Binder design against Enterococcus FliJ

The target, flagellar protein FliJ from Enterococcus: MNQWTNLDTEETLLQAKREEQEKKMKQLEACRSDYQNHFKEIGNFLFRLQLSYQKSNTFTSIETFTTEFSHQSRRLMNGFDECQHYEMIQQQKITQKLDEISFEKRKILLEDQNT

The starting design, a 72-residue minibinder: MDFDEMQEEAEEFLEGLREFMEENGPDPDLLEELRPLISGFYRSAEKANDFMSENFGPYFRFRRRRRRRRDD

Structure prediction before any mutation:
């Protein structure tokens, strides 16, 4: 197999891998957005609950739930952010390899012109 | 921290909140507002866990679909 054919084969495999990574990234963002919306709705509910019971003997317990919710929701959103960061790094590695192949193909074309 | 552990803790928080409201007597209308928020989160959590376990297995662990009823 000549050098051009080997570069073409690798490029095709990397392009397929990039498409799969982009699909994963889209689904990951959809999951994150769903969680963020649920946490927004639950947060709004807890805020209204605090207002409704601010003079009740249960108010301190409702405040504790609100604080715990903020911790749990932030931790889970950070988990999504970590997954997205990992996927972004993998995508950058694929893009870099594709750029290197494109550069090598241009070098081959320029060498053919000079011959 | 594992993502599935954080999600389990969030689900336990929501169950604790529901139990608190049932025991400490907020009006029934507020409890009925909470119910769809909890079930909506559980549905999204199941879909996310299926996706994450299939696509990010080394980064994510999920076992909640087969929870045993230990008090049965």
């Amino acid at each position: 197999m000549n050098q051009w054919t080997n570069l073409d084969t690798e490029e095709t495999l990397l392009q397929a891998k990039r498409e799969e990574q982009e699909k994963k990234m889209k689904q990951l963002e959809a999951c994150r957005s769903d969680y963020q919306n649920h946490f927004k709705e639950i947060g709004n509910f807890l805020f209204r609950l605090q207002l409704s019971y601010q003079k009740s003997n249960t108010f301190t317990s409702i405040e504790t739930f609100t604080t715990e919710f903020s911790h749990q929701s932030r931790r889970l959103m950070n988990g999504f952010d970590e997954c997205q960061h990992y996927e972004m790094i993998q995508q950058q590695k694929i893009t870099q390899k594709l750029d290197e192949i494109s550069f090598e193909k241009r070098k081959i074309l320029l060498e053919d012109q000079n011959t | 921290m594992d993502f599935d552990e954080m999600q389990e803790e969030a689900e336990e928080f929501l169950e604790g909140l529901r139990e608190f409201m049932e025991e400490n007597g907020p009006d029934p209308d507020l409890l009925e507002e909470l119910r769809p928020l909890i079930s909506g989160f559980y549905r999204s959590a199941e879909k996310a866990n299926d996706f994450m376990s299939e696509n990010f297995g080394p980064y994510f662990r999920f076992r909640r679909r087969r929870r045993r009823r230990r008090d049965d």

The site runs along the target's helices, from Lys24 to Glu87, and mixes aromatic and aliphatic side chains with polar and charged ones. The binder meets it mainly with its first two helices and the loop between them. All structures here, and all verdicts on binding, come from computation rather than measurement. Each candidate is made from the running best, initially the starting design, and compared with it.

1. What does F51Y do in the binder's second helix, where Phe51 rests against the target's Lys24, Gln27 and Leu28? Predicted binding is weaker. Tyr51 keeps Gln27 and reaches the target's Cys31, but leaves Lys24 and Leu28. The added hydroxyl probably displaces the ring without finding a hydrogen-bond partner.

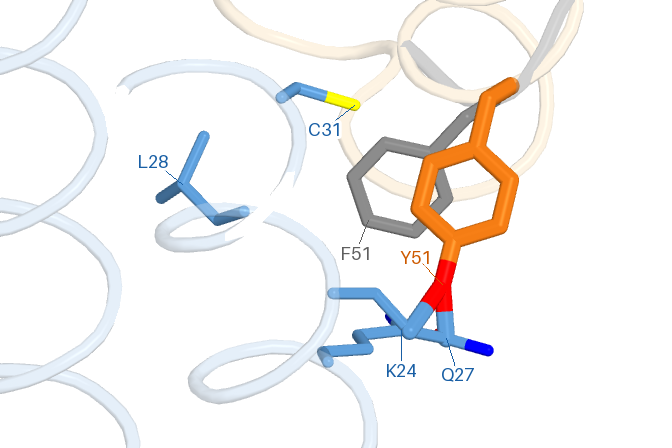
F51Y beside the target's Lys24, Gln27, Leu28 and Cys31, with the old side chain gray, the new one orange and target residues blue. In every panel, a dashed line is a polar contact in that particular model; only those that persist from model to model count as bonds in the text.

2. How does F56Y fare, given that the binder's Phe56 touches the target's Lys24, Leu28 and Glu87? Predicted affinity rises, and this becomes the running best. Tyr56 packs against the target's Leu28, Cys83 and Glu87 and hydrogen-bonds to Glu87. Here the hydroxyl has an acceptor within reach, which likely explains the gain.

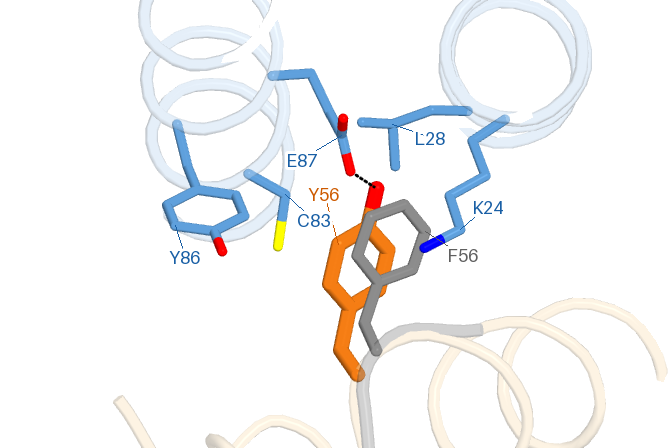
F56Y with the target's Lys24, Leu28, Cys83, Tyr86 and Glu87.

3. What follows from M6I in the first helix, where the binder's Met6 lies on the target's Arg75 and Leu76? The candidate is predicted to bind far worse. Ile6 touches the same residues, while the binder's Gln7 and Phe41 lose packing on the target's Tyr35 and His38, respectively. The branched side chain may shift the helix in this pose, but the contacts hardly account for so large a drop.

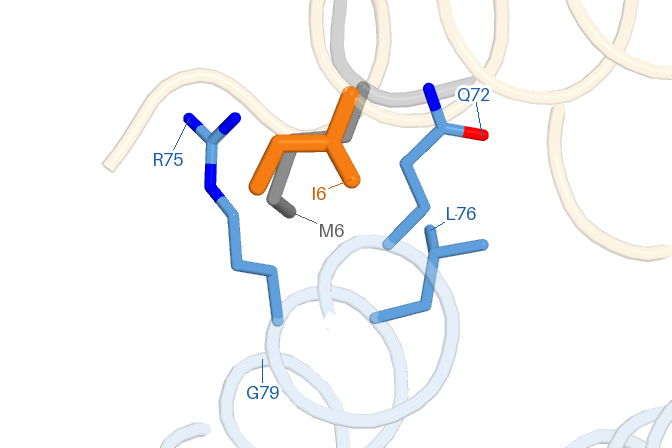
M6I with the target's Gln72, Arg75, Leu76 and Gly79.

4. Does G40A matter, when the binder's Gly40 makes a backbone hydrogen bond to the target's His38? Predicted binding is about the same, and the swap is not kept. Ala40 preserves the bond, which needs no side chain, and its methyl group adds no contact.

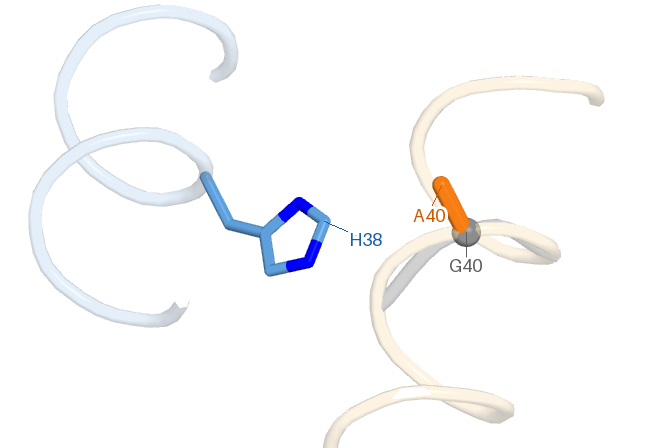
G40A with the target's His38.

5. What comes of L34V/F41M/F60L? The binder's Leu34 touches the target's Phe45, Phe41 sits among its Tyr35, His38 and Phe39, and Phe60 in the third helix meets its Cys83. Predicted affinity falls sharply. Val34 and Met41 keep their partners, while Leu60 only grazes Cys83. Smaller or more flexible side chains may fill the interface less well, though no single swap can be blamed.

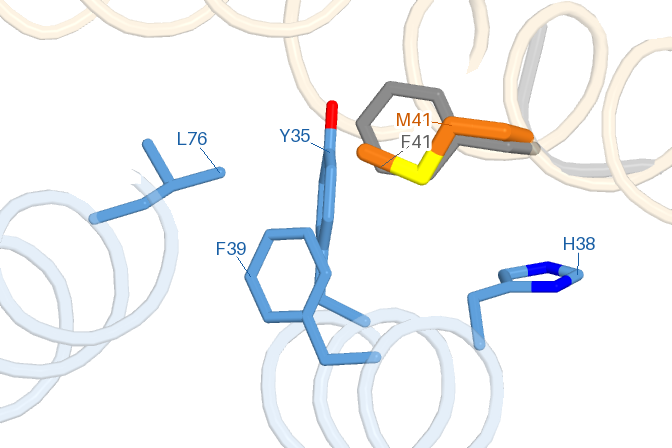
F41M with the target's Tyr35, His38, Phe39 and Leu76.

6. How does F51N change things at the binder's Phe51, which covers the target's Lys24, Gln27 and Leu28? It scores below the running best. Asn51 merely brushes the target's Gln27 and Cys31. Together with the tyrosine result, this suggests that the patch prefers a large, wholly nonpolar side chain.

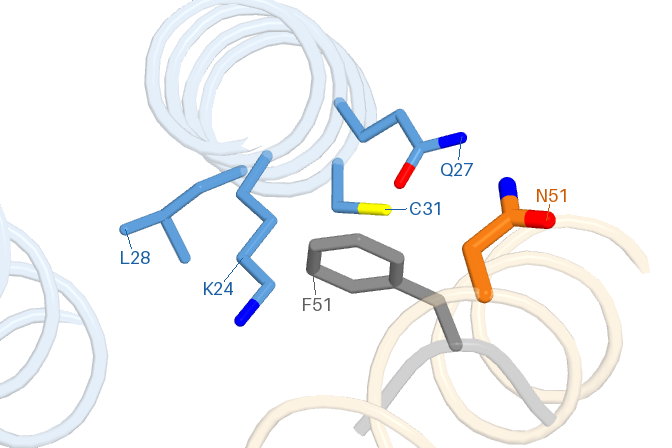
F51N with the target's Lys24, Gln27, Leu28 and Cys31.

7. What is the effect of L17V, where the first helix's Leu17 contacts the target's Leu46 and Phe65? The design is predicted to bind more weakly. Val17 retains only Phe65. Valine is a carbon shorter and less suited to a helix, and it probably cannot span this hydrophobic gap.

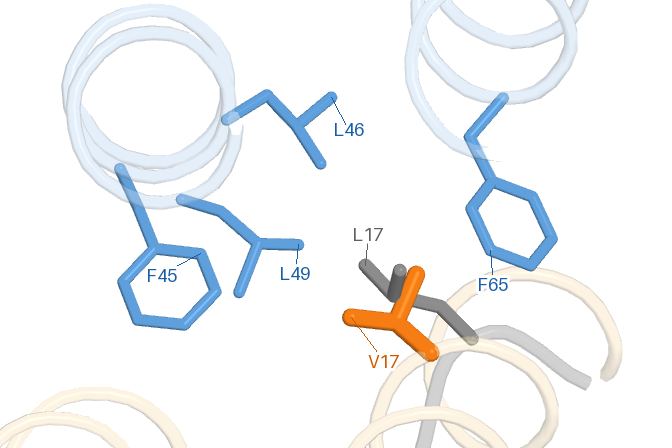
L17V with the target's Phe45, Leu46, Leu49 and Phe65.

8. What happens with G25L in the binder's loop, where Gly25 scarcely reaches the target's Tyr53? Predicted binding is stronger, and the swap is carried forward. Leu25 settles against the target's Leu49, Tyr53 and Thr58, and the binder's Leu30 also gains Tyr53. The new side chain appears to bury surface that glycine left uncovered.

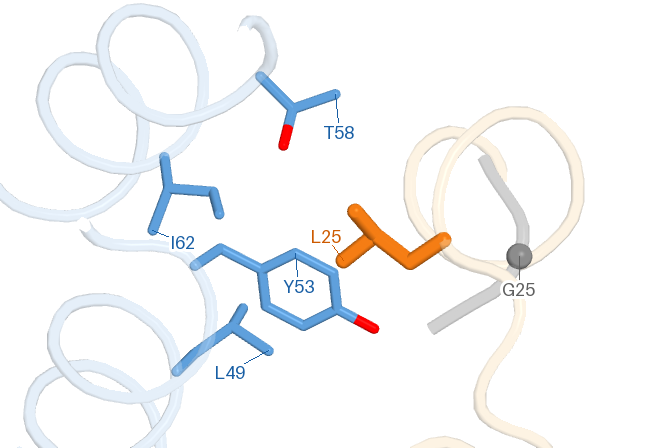
G25L with the target's Leu49, Tyr53, Thr58 and Ile62.

9. And L25P, replacing the binder leucine that now touches the target's Leu49, Tyr53 and Thr58? Predicted affinity falls. Pro25 makes only faint contact with Tyr53, although the binder's Asn24 gains a backbone hydrogen bond to that residue. Like glycine, proline seems to lack the reach to cover the patch.

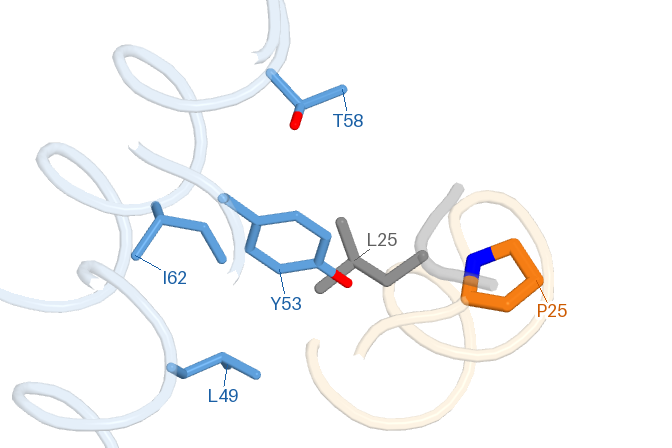
L25P with the target's Leu49, Tyr53, Thr58 and Ile62.

10. Where does M21R/A45I/A48I lead? The binder's Met21 leans on the target's Phe45 and Leu49, Ala45 skims its Tyr35, and Ala48 fits against its Cys31 and Tyr35. This candidate scores far below the running best. Arg21 has no stable target contact, and neither isoleucine adds a partner. Lost hydrophobic packing and crowding near Tyr35 are both plausible causes, and they cannot be separated here.

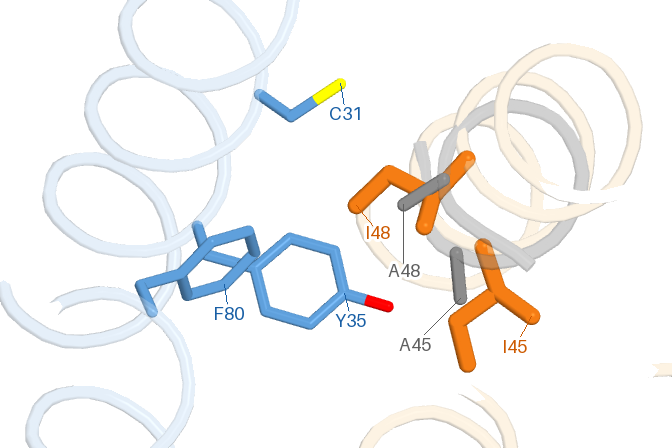
A48I and A45I with the target's Cys31, Tyr35 and Phe80.

11. What about E9L/G40A/D72Q? The binder's Glu9 forms a salt bridge with the target's Arg75, Gly40 bonds through its backbone to the target's His38, and Asp72 has no lasting contact. The design is predicted to bind worse. Leu9 trades the salt bridge for packing on the target's Gln72, while the other two positions behave as before. Since G40A alone was neutral, the lost charge pair is the likeliest cause, though it is not isolated.

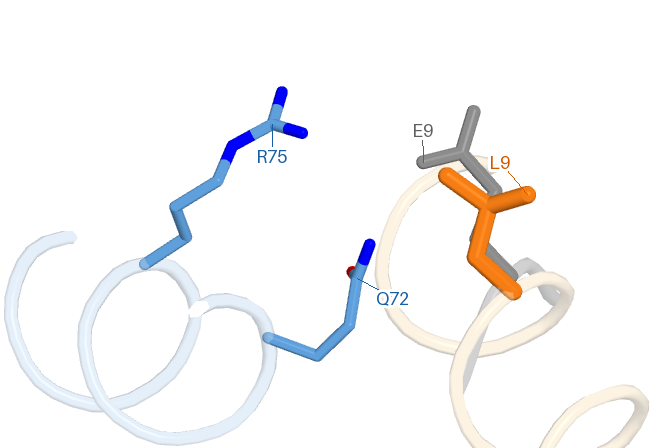
E9L with the target's Gln72 and Arg75.

12. What does P26G do to the binder's loop, where Pro26 rests on the target's Tyr53? Predicted affinity is essentially unchanged, and proline stays. Gly26 makes no consistent contact, so this particular touch on Tyr53 seems to contribute little.

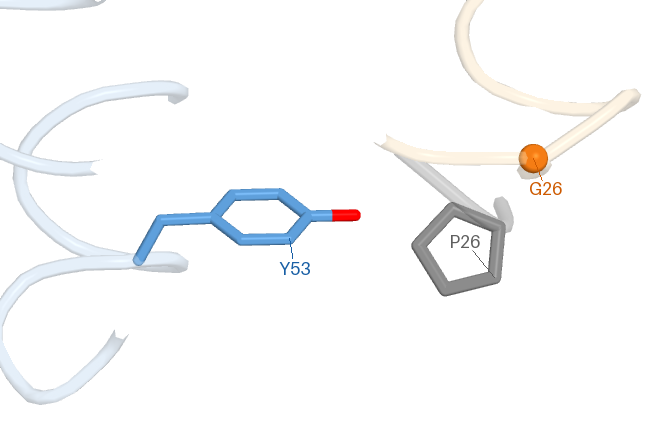
P26G with the target's Tyr53.

13. How does L17A compare, at the binder leucine that bridges the target's Leu46 and Phe65? Predicted binding is much weaker. Ala17 keeps Phe65 but loses Leu46, as valine did. The steeper fall with the smaller residue suggests a cavity that grows as the side chain shrinks.

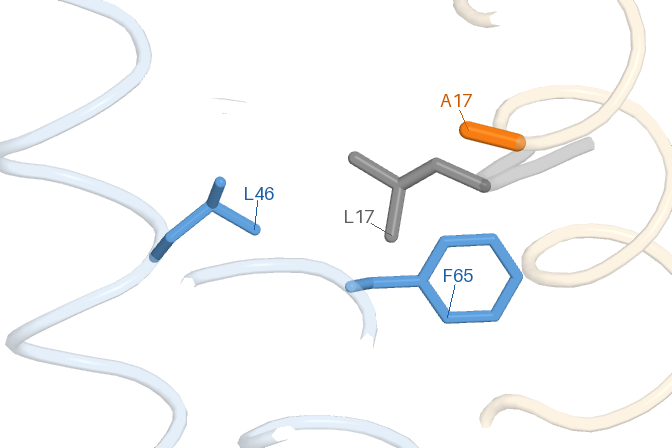
L17A with the target's Leu46 and Phe65.

14. What results from Q7K/F13Y/F41I? The binder's Gln7 hydrogen-bonds to the target's Tyr35, Phe13 contacts its Phe65, Glu68 and Phe69, and Phe41 contacts its Tyr35, His38 and Phe39. Predicted affinity falls steeply. Lys7 loses the hydrogen bond, Tyr13 adds one to the backbone of Phe65, and Ile41 adds the target's Ile42. Those additions may not make up for the missing Tyr35 bond and aromatic ring at 41, but the individual effects are unknown.

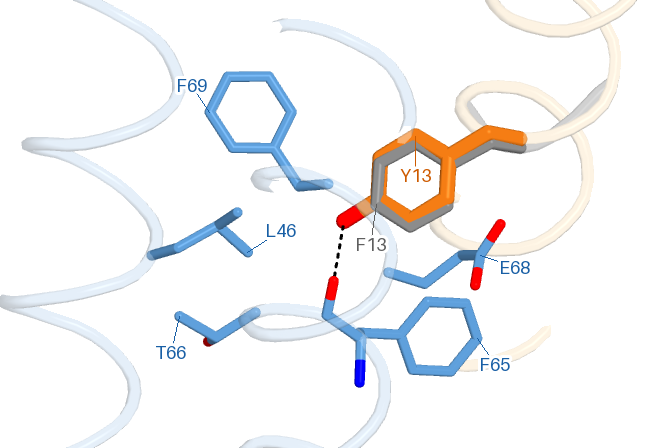
F13Y with the target's Leu46, Phe65, Thr66, Glu68 and Phe69.

15. How does F13M/N24I/L30D turn out? The binder's Phe13 lies on the target's Phe65, Glu68 and Phe69, Asn24 hardly meets its Thr58, and Leu30 touches its Phe45 and Tyr53. The candidate is predicted to bind more tightly, and all three swaps join the running best. Met13 contacts the target's Phe39, Phe69, Gln72 and Ser73, Ile24 meets Ser61, and Asp30 touches Leu49 and hydrogen-bonds to Tyr53. The first helix seems to reseat, as the binder's Met6 gains the target's Gly79 and Phe80 while Phe3 lets go. The credit belongs to the combination.

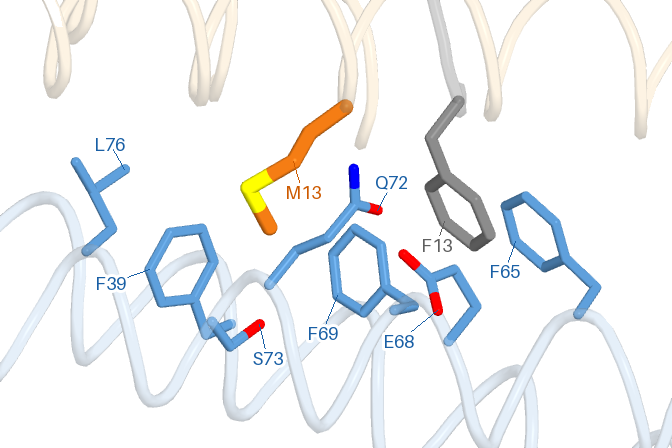
F13M with the target's Phe39, Phe65, Glu68, Phe69, Gln72, Ser73 and Leu76.

16. What does M6I do now that the binder's Met6 sits on the target's Leu76, Gly79 and Phe80? It scores about level with the running best and is not adopted. Ile6 keeps all those partners. The contrast with the earlier M6I suggests that tolerance for branching depends on how the first helix is seated.

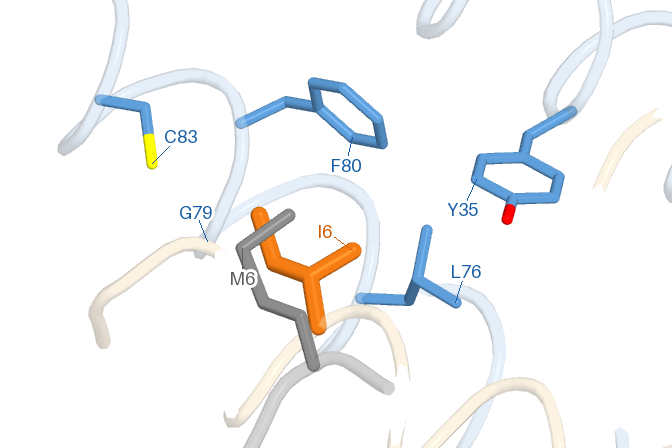
M6I with the target's Tyr35, Leu76, Gly79, Phe80 and Cys83.

17. What is the outcome of F20H/F41H/Y56F? The binder's Phe20 nestles among the target's Leu46, Leu49, Ile62 and Phe65, Phe41 touches its Tyr35, His38, Phe39 and Ile42, and Tyr56 bonds to its Glu87. Predicted binding is far weaker. His20 keeps only Phe65, His41 only Tyr35 and His38, and Phe56 has no steady partner. Polar rings probably suit these greasy pockets poorly, and Y56F undoes an earlier gain, so all three may contribute.

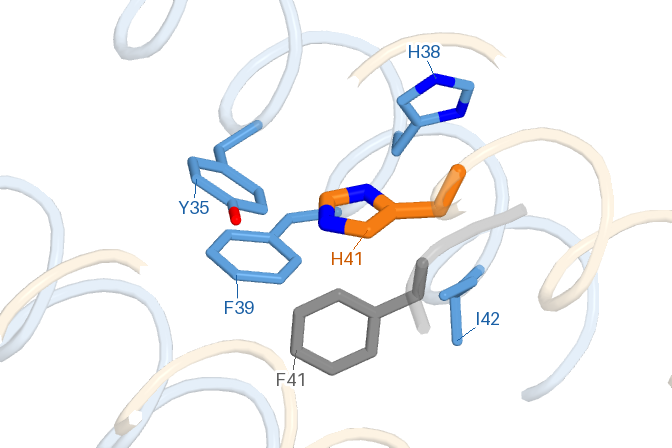
F41H with the target's Tyr35, His38, Phe39 and Ile42.

18. Does F3R/A10I/P36R make a difference? The binder's Phe3 and Pro36 have no persistent target contact, and Ala10 lightly touches the target's Tyr35 and Leu76. The design is predicted to bind worse. Ile10 packs on both residues, the arginines find no partner, and the binder's Met1, Ser44 and Phe51 each lose some packing. The contacts do not clearly explain the result.

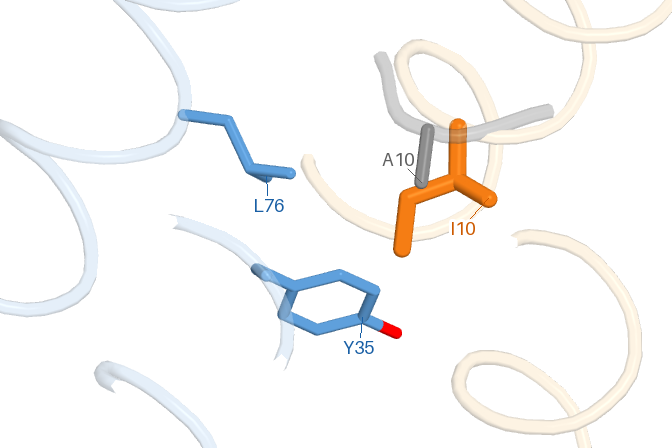
A10I with the target's Tyr35 and Leu76.

19. What does L17I/D27L/A48L bring? The binder's Leu17 now contacts the target's Ile42, Phe65 and Phe69, Asp27 grazes its Tyr53, and Ala48 meets its Cys31 and Tyr35. Predicted affinity falls a long way. Ile17 loses Ile42, Leu27 packs on Tyr53, and Leu48 gains no partner. Poor fit at 17 and crowding at 48 would agree with earlier candidates, though neither is isolated.

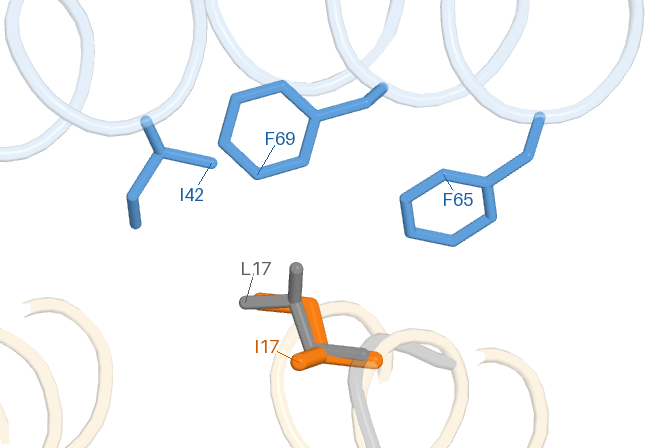
L17I with the target's Ile42, Phe65 and Phe69.

The best design overall is candidate 15, which carries F13M/N24I/G25L/L30D/F56Y. It is predicted to bind far better than the start, and its interface is modelled with confidence.

Its sequence: MDFDEMQEEAEEMLEGLREFMEEILPDPDDLEELRPLISGFYRSAEKANDFMSENYGPYFRFRRRRRRRRDD

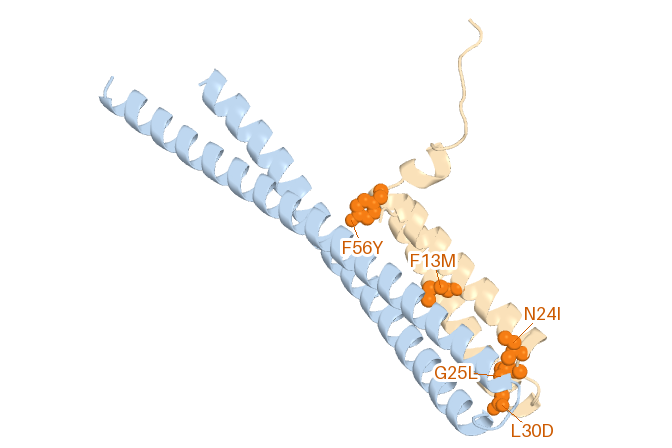
The final complex, with the target pale blue, the binder pale orange and the side chains that differ from the start as orange spheres.

The predictions favor a long hydrophobic face with a few well-placed polar partners. Single swaps support leucine at binder position 17, beside the target's Phe65, a far-reaching nonpolar side chain such as leucine at 25, near its Leu49, and phenylalanine at 51, over its Lys24, Gln27 and Leu28. They also support tyrosine at 56, where the hydroxyl can bond to the target's Glu87.

Evidence from combined swaps is less certain. It favors keeping the binder's Phe20 and Phe41 in their hydrophobic pockets, a small Ala48 against the target's Cys31 and Tyr35, and Glu9 opposite its Arg75. Met13, Ile24 and Asp30 are favored as a set. Binder positions 26 and 40 tolerate the swaps tried, while position 6 accepts isoleucine only in the later setting.

The predictions argue against shortening the leucines at 17 and 25 and against adding polar groups that find no partner. More tentatively, they also disfavor extra bulk on the binder where it lies close to the target's Tyr35.